Researcher: Our target is a colicin D immunity protein domain-containing protein from Hymenobacter, and the binder is an antibody Fv. Residues are numbered straight along each chain, not by an antibody scheme. Here are the sequences.
Target: MMEDASWTTRVVAAIKDVADTSFQQRAWLGAGPEMSSFVETYCTLYDDNNFDGFLAQPAWEETGLNDAVRQEMVRLDQLFQAYQEPGSDAEILVDPKWQEVTQQAQQVLRTISAEATTAG
Starting design, heavy chain then light chain: VH: QVQLQQPGAELVRPGASVKLSCKASGYTLTRASINWFKQRPDQGLEWIGRIILGNGETHYNQKFKDKAILTVDRSSSTAYMQLSSLTSEDSAVYYCTRALVYYGITLRISYWGQGTSVTVSS VL: DVVMTQTPLSLPVSLGDQASISCRSSQTVLYMYGGYYLHWYLQKPGQSPKLLIYKASNRQSGVPDRFSGSGSGTDFTLKISRVEAEDLGVYFCSQSTQLSVTFGGGTKLEIK

A model of the two together, with the target as the first chain:
Amino acid sequence: MMEDASWTTRVVAAIKDVADTSFQQRAWLGAGPEMSSFVETYCTLYDDNNFDGFLAQPAWEETGLNDAVRQEMVRLDQLFQAYQEPGSDAEILVDPKWQEVTQQAQQVLRTISAEATTAG
Amino acid sequence: QVQLQQPGAELVRPGASVKLSCKASGYTLTRASINWFKQRPDQGLEWIGRIILGNGETHYNQKFKDKAILTVDRSSSTAYMQLSSLTSEDSAVYYCTRALVYYGITLRISYWGQGTSVTVSS
Amino acid sequence: DVVMTQTPLSLPVSLGDQASISCRSSQTVLYMYGGYYLHWYLQKPGQSPKLLIYKASNRQSGVPDRFSGSGSGTDFTLKISRVEAEDLGVYFCSQSTQLSVTFGGGTKLEIK
Repeated sequence: MMEDASWTTRVVAAIKDVADTSFQQRAWLGAGPEMSSFVETYCTLYDDNNFDGFLAQPAWEETGLNDAVRQEMVRLDQLFQAYQEPGSDAEILVDPKWQEVTQQAQQVLRTISAEATTAG
Repeated sequence: QVQLQQPGAELVRPGASVKLSCKASGYTLTRASINWFKQRPDQGLEWIGRIILGNGETHYNQKFKDKAILTVDRSSSTAYMQLSSLTSEDSAVYYCTRALVYYGITLRISYWGQGTSVTVSS
Repeated sequence: DVVMTQTPLSLPVSLGDQASISCRSSQTVLYMYGGYYLHWYLQKPGQSPKLLIYKASNRQSGVPDRFSGSGSGTDFTLKISRVEAEDLGVYFCSQSTQLSVTFGGGTKLEIK
């Protein structure tokens, strides 16, 4: 359980970086002290935290997340995997297709928050 | 999840060539690269070069440009490294790896094949 | 190429000891907007290297919190707070700020 919750915590944290467009504007464009990029954001979720393995694990209940969250994460994965970036990070941040990805990440986080509230 | 499959061993004669395979499974971004490394016990790890999966573009360590040729067969998701004019100096373990590329540089290497042990013997 | 120098080359320990491994690069490994592209790997006998720490201080998923990385500029350190048997092997630092990826010579962590 602690190991599964730790993996879940890291995946959710990586999804927060996908959802946080204000952070992206600062960090991807060098407008603040944070250092990041589109490719770093992708790498953190997929390579560092093994998002596809996380979604494919057979005992989903061990994640501590319900099925509604899983379905929304799968939709996020589909949108992110289909995304064809236009070139620079500046171009990505104004791309409506990227906005679809960030909005789905935001929806995942809203559903996680709603789950915690109804369970409490 | 990305997995990289390499044959375990190759025994080759001096002067010959060998073609090492690296089959990627799982999903891969078109902007990913397969990087190849040589490891001898007393020499550590050396970067040989990389191939970009989406377009086949190659980049080589200058030391290996006349030794190695990297190719990819996208239909089978298999990368290849051909080593030519083999000598005992080429006896090593060769790893293929998958890493993402950001403006021409490699981020970090999360996925390693198990390595192919190449033995060059007369 | 960026030269990576590791010390020590061999680090004998008892289980439960703290271990500290140093890595110095011949030039900065800071890459614009990306952070320090200095990474640490562990290679156990007969296995391929495995990523432990990326970008100086970030633990890869599944790496225990007894591993920590620190440093800046050209000087970096990997620490293991309490060495366990599974931690034995050869540790490599690596930089990826240029076309060529280069590795340090390795530090063998072994039982005293």
How does this first baseline sit?

Modeller: It covers a patch with a greasy centre, the target's V39, Y42 and C43, ringed by acids: E40, D47, D48 and E85. Heavy-chain L100 and L107, in the CDR-H3 loop, rest on the centre. Three heavy-chain arginines form salt bridges around it: R31 with E85, R98 with D47, and R108 with E40 and D48. Light-chain K55 pairs with E40, while light-chain Y37 and Y54 hydrogen-bond to E40 and D48. All of this, poses and binding effects alike, is computed and would need experiments to confirm it.

Researcher: Start with light-chain Q60Y. Q60 is in CDR-L2, with only slight contact to the target's D47 and D48. What does a tyrosine do there?

Modeller: The mutant is on a par with the baseline by the score, so the baseline stays. Y60 now lies against D48, but that extra contact brings no predicted gain, perhaps because an aromatic ring gives an acid little in return.

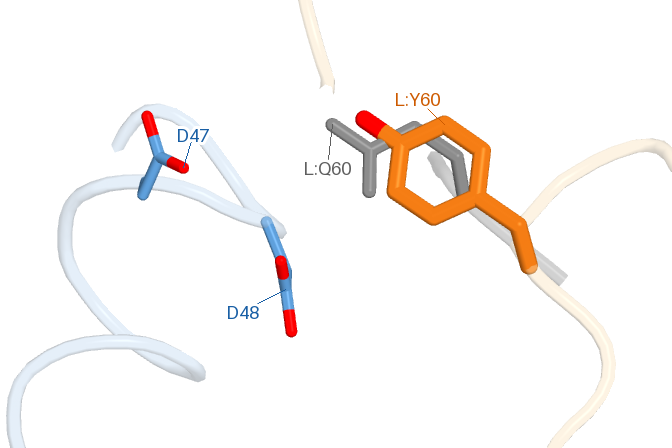
Light-chain Q60Y beside the target's D47 and D48, with the old side chain gray, the new one orange and the target's residues blue. These views use one predicted model apiece and draw its polar contacts as dashes; the discussion ignores those that don't recur across predictions.

Researcher: Next is a triple mutant: heavy-chain L107F with light-chain Y33F and R59I. L107 covers V39 and C43. Y33, in CDR-L1, touches the target's L29 and G30 and shares a backbone-to-backbone hydrogen bond with S36. R59 has no lasting contact.

Modeller: It is inferior by the score, and the baseline stands. F107 keeps V39 but loses C43. F33 moves to V39, giving up its earlier contacts, and light-chain L30 lets go of M35. The lost contacts may explain the drop, though three mutations together can't be separated.

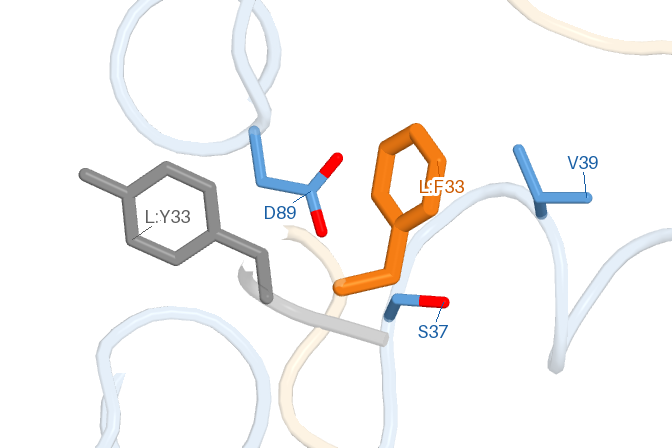
Light-chain Y33F, with the target's S37, V39 and D89.

Researcher: Now heavy-chain L100I and R108A, plus light-chain Y33F again. L100 sits on V39, Y42, C43 and D47, and R108 bridges E40 and D48 while touching C43.

Modeller: This mutant is expected to be a far weaker binder, so nothing carries forward. The model can't place it reliably, which leaves no new contacts to read. Removing the positive charge of R108 between two acids is a likely contributor, but the mutations arrive together.

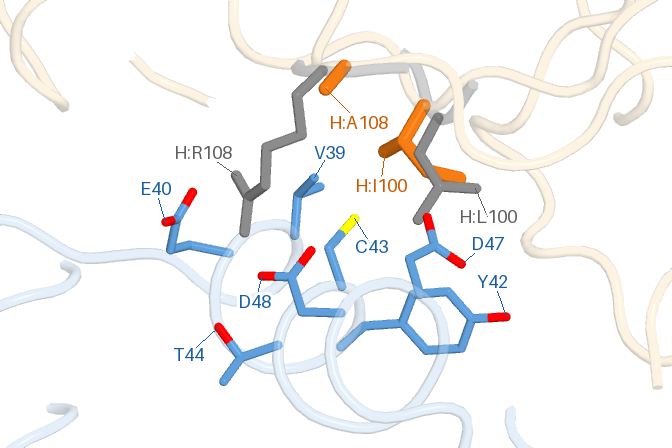
Heavy-chain L100I and R108A, with the target's V39, E40, Y42, C43, T44, D47 and D48.

Researcher: What about heavy-chain L100D + V101Q? L100 has the contacts just described, and its neighbour V101 only grazes V39.

Modeller: By the score it is far inferior, and we keep the baseline. Again there is no trustworthy placement. D100 would put a negative charge in a greasy spot next to the target's D47, which probably hurts, though V101Q may share the blame.

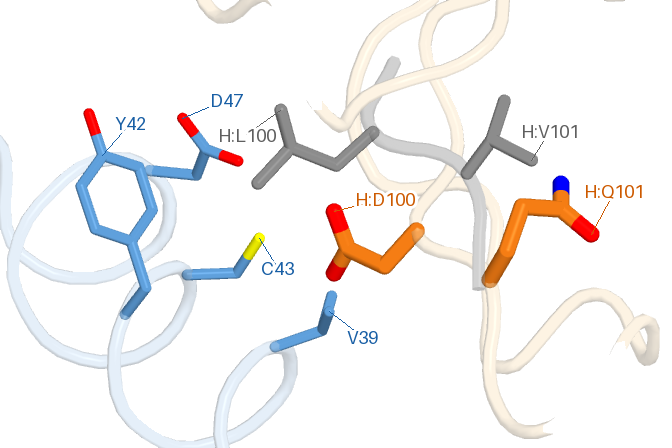
Heavy-chain L100D and V101Q, with the target's V39, Y42, C43 and D47.

Researcher: Then heavy-chain L29Y with light-chain Y33G and Y54N. L29, in CDR-H1, rests on Y42. Y33 has its L29, G30 and S36 contacts on the target, and Y54, a framework residue, touches and hydrogen-bonds to D48.

Modeller: This one is superior by the score and becomes the baseline. Heavy-chain Y29 reaches F38 as well as Y42 and hydrogen-bonds to E85. G33 keeps only a light touch on M35, and N54 retains the hydrogen bond to D48. Heavy-chain S110 gains D47 and light-chain S61 gains N49, while light-chain L30 loses M35. Y29 may help by pairing an aromatic ring with a polar group, but no single mutation can take the credit.

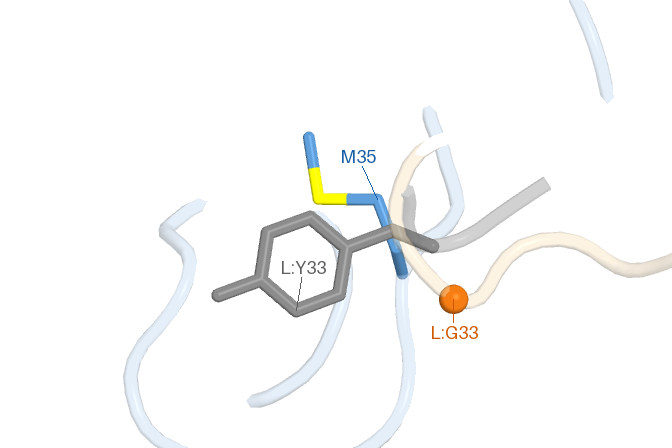
Light-chain Y33G, with the target's M35.

Researcher: On that new baseline, try heavy-chain L107V alone. L107 still covers V39 and C43.

Modeller: The mutant is expected to be a weaker binder, and the baseline holds. V107 keeps C43 but drops V39, and the binder resettles: heavy-chain L100 trades V39 for D47, and R108 loses C43. Valine is probably too small to fill leucine's place.

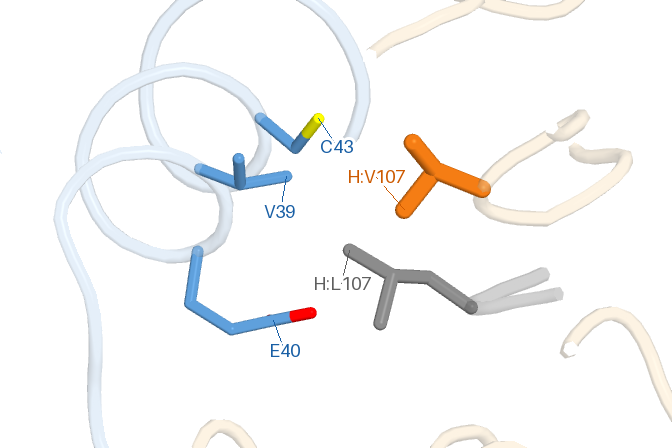
Heavy-chain L107V, with the target's V39, E40 and C43.

Researcher: Three light-chain mutations next: G34L + Y37L + N54E. G34 only brushes M35, Y37 hydrogen-bonds to E40, and N54 does the same with D48.

Modeller: Far inferior by the score, so the baseline is unchanged. The predicted placement is unreliable. N54E sets an acid near the target's D48, and Y37L removes the polar group that meets E40. Either could plausibly cost binding, but the mutant doesn't say which matters more.

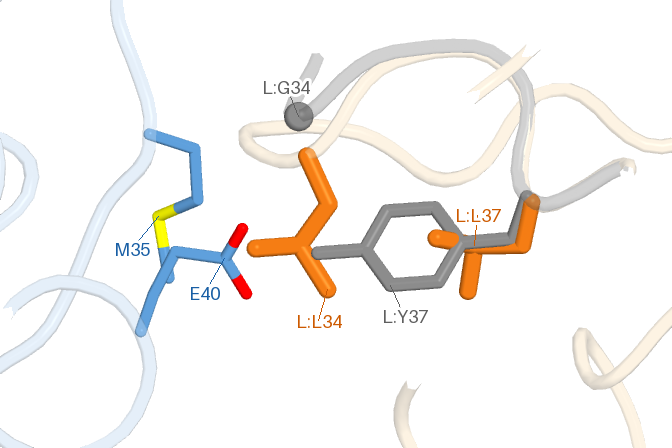
Light-chain G34L and Y37L, with the target's M35 and E40.

Researcher: Now heavy-chain V101S + Y111T, both in CDR-H3. V101 grazes V39, and Y111 lies on D47.

Modeller: We should expect a far weaker binder here, and the baseline remains. Neither new residue holds a lasting contact. The binder also moves, and heavy-chain R108 loses C43, S110 loses D47 and light-chain S61 loses N49. Both replacements are smaller or less greasy, which may leave the loop poorly anchored, but their effects aren't separated.

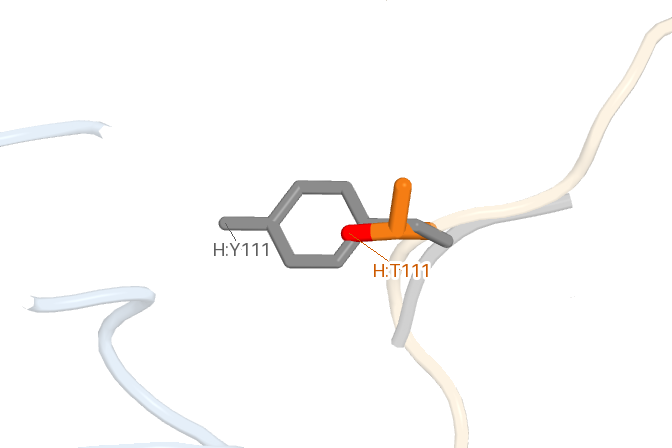
Heavy-chain Y111T, with no target residue close enough to be drawn.

Researcher: Heavy-chain T30H + G104F, then. T30 is in CDR-H1 and G104 in CDR-H3, and neither holds the target.

Modeller: The pair is superior by the score and is the new baseline. H30 comes just within reach of E85, while F104 still makes no lasting contact. These contacts don't explain the gain, and the two mutations aren't tested apart.

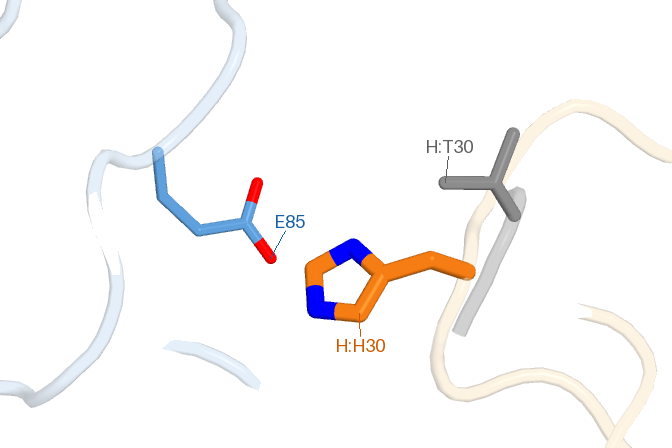
Heavy-chain T30H, with the target's E85.

Researcher: Back to position 107 with heavy-chain L107Y. In this baseline L107 touches V39, E40 and C43.

Modeller: It is expected to bind far more weakly, and the baseline stays in place. Y107 holds V39 and E40 but loses C43. The binder shifts, light-chain S61 leaves N49, and light-chain R59 no longer sits near the like-charged R10. A larger, more polar side chain probably fits this greasy spot badly.

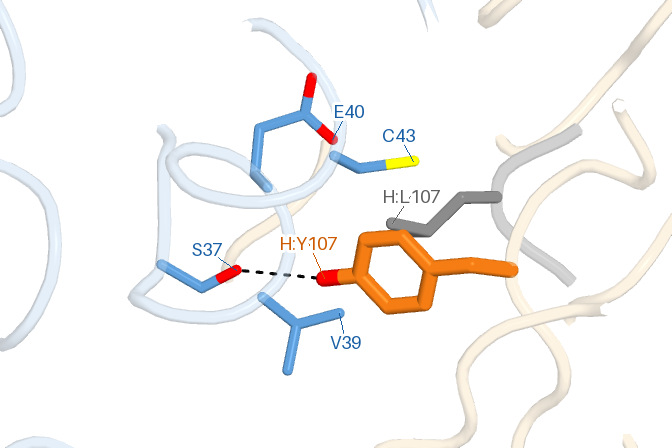
Heavy-chain L107Y, with the target's S37, V39, E40 and C43.

Researcher: And heavy-chain Y29L + L107V? Y29 touches F38 and E85 and hydrogen-bonds to E85, and L107 is as before.

Modeller: The double mutant is far inferior by the score, leaving the baseline alone. L29 rests on Y42 without the hydrogen bond to E85, and V107 makes only slight contact with V39, E40 and C43. Losing that polar contact and some greasy bulk may both matter. L107V was also inferior by itself, on an earlier baseline.

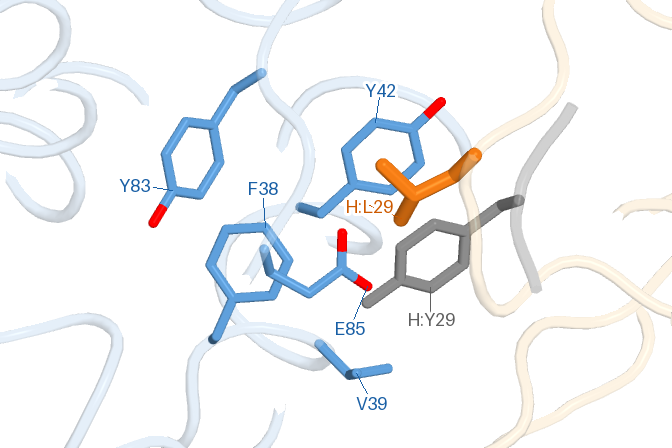
Heavy-chain Y29L, with the target's F38, V39, Y42, Y83 and E85.

Researcher: Next, heavy-chain Y102F + S110Y with light-chain N54R. Y102 sits on M35 and S37, S110 on D47, and N54 hydrogen-bonds to D48.

Modeller: Despite some appealing new contacts, this is expected to be a far weaker binder, and the baseline survives. F102 turns to V39 and Y42, Y110 touches D47 and D48 with a hydrogen bond to D48, and R54 forms a salt bridge with D48. The whole binder sits differently, and the listed contacts don't account for the loss.

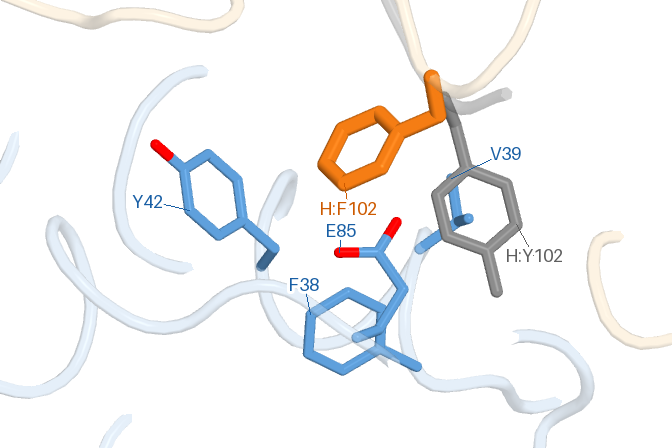
Heavy-chain Y102F, with the target's F38, V39, Y42 and E85.

Researcher: Heavy-chain R98N + light-chain Q60Y. R98, in CDR-H3, has its salt bridge with D47, and Q60 now rests on D48.

Modeller: The score puts it far below the baseline, which we keep. No dependable placement emerges. Q60Y made no difference alone on the first baseline, so suspicion falls on R98N, which removes a positive charge facing D47. That is an inference across different baselines.

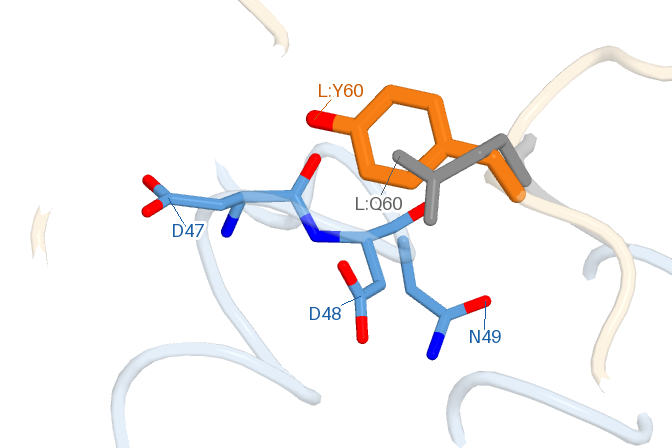
Light-chain Q60Y, with the target's D47, D48 and N49.

Researcher: Try heavy-chain Y29L again, now with light-chain K55R. Y29 has its F38 and E85 contacts, and K55 pairs with E40.

Modeller: Another far inferior mutant by the score, so the baseline doesn't move. R55 keeps the salt bridge with E40, but L29 slides to Y46 and D52. The binder shifts, with heavy-chain L100 losing V39 and Y111 losing D47. Since the charge at 55 is preserved, losing the polar tyrosine at 29 looks the likelier cause, though it isn't isolated.

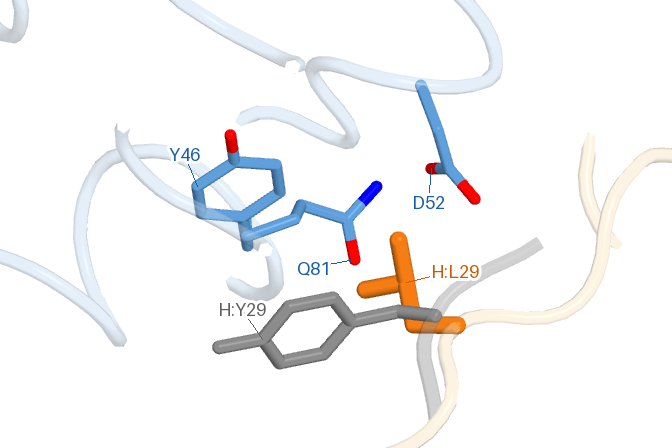
Heavy-chain Y29L, with the target's Y46, D52 and Q81.

Researcher: Light-chain G34F, by itself. G34, in CDR-L1, only brushes M35.

Modeller: It is expected to be a stronger binder than the baseline and replaces it. F34 lies against M35 and S36. The added aromatic surface against a greasy methionine is the probable reason, and here the gain belongs to one mutation.

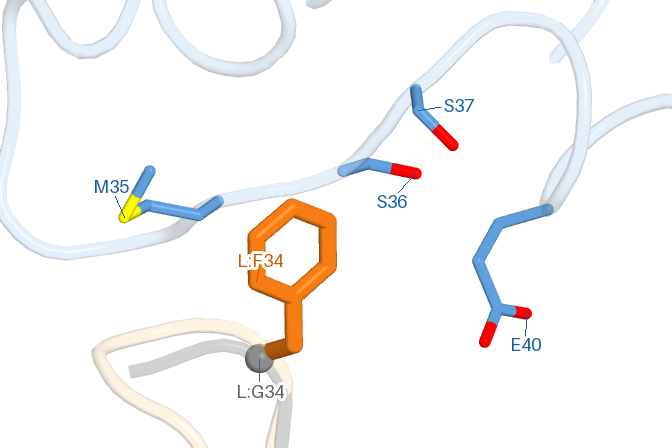
Light-chain G34F, with the target's M35, S36, S37 and E40.

Researcher: Which design leads overall, then?

Modeller: That last mutant does, and it is predicted to be a far stronger binder than the starting design. It carries heavy-chain L29Y, T30H and G104F with light-chain Y33G, G34F and Y54N.
Final design, heavy chain then light chain: VH: QVQLQQPGAELVRPGASVKLSCKASGYTYHRASINWFKQRPDQGLEWIGRIILGNGETHYNQKFKDKAILTVDRSSSTAYMQLSSLTSEDSAVYYCTRALVYYFITLRISYWGQGTSVTVSS VL: DVVMTQTPLSLPVSLGDQASISCRSSQTVLYMGFGYYLHWYLQKPGQSPKLLINKASNRQSGVPDRFSGSGSGTDFTLKISRVEAEDLGVYFCSQSTQLSVTFGGGTKLEIK

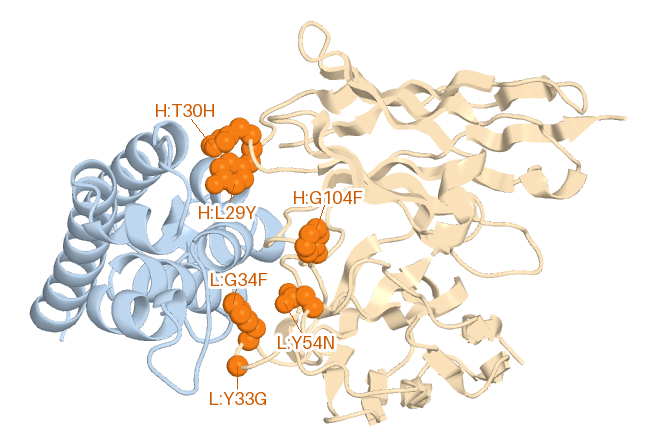
The whole final complex, target pale blue and binder pale orange, with the side chains that differ from the start as orange spheres.

Researcher: So what does this target want from a binder?

Modeller: The predictions favor greasy side chains over the centre and positive or polar ones around it. At heavy-chain 107, leucine does best: valine and tyrosine each lose alone, and phenylalanine loses in company. Leucine at heavy-chain 100 also looks right for V39, Y42 and C43, and aspartate there is a poor bet.

Around the rim, keep heavy-chain R98 for D47 and R108 for E40 and D48, though both were replaced only alongside other mutations. A positive charge at light-chain 55 suits E40. Heavy-chain 29 favors tyrosine, which meets F38, Y42 and E85; going back to leucine loses twice, each time in company.

On the light chain, phenylalanine at 34 is the clearest single gain, covering M35 and S36. Asparagine at 54 serves D48, while glutamate and arginine there appear only in losing combinations. Position 60 tolerates tyrosine without gaining from it. The benefit of heavy-chain T30H + G104F remains unexplained. Above all, avoid adding acids opposite E40, D47 and D48, and don't count a new contact as a gain if the whole binder has to move to make it.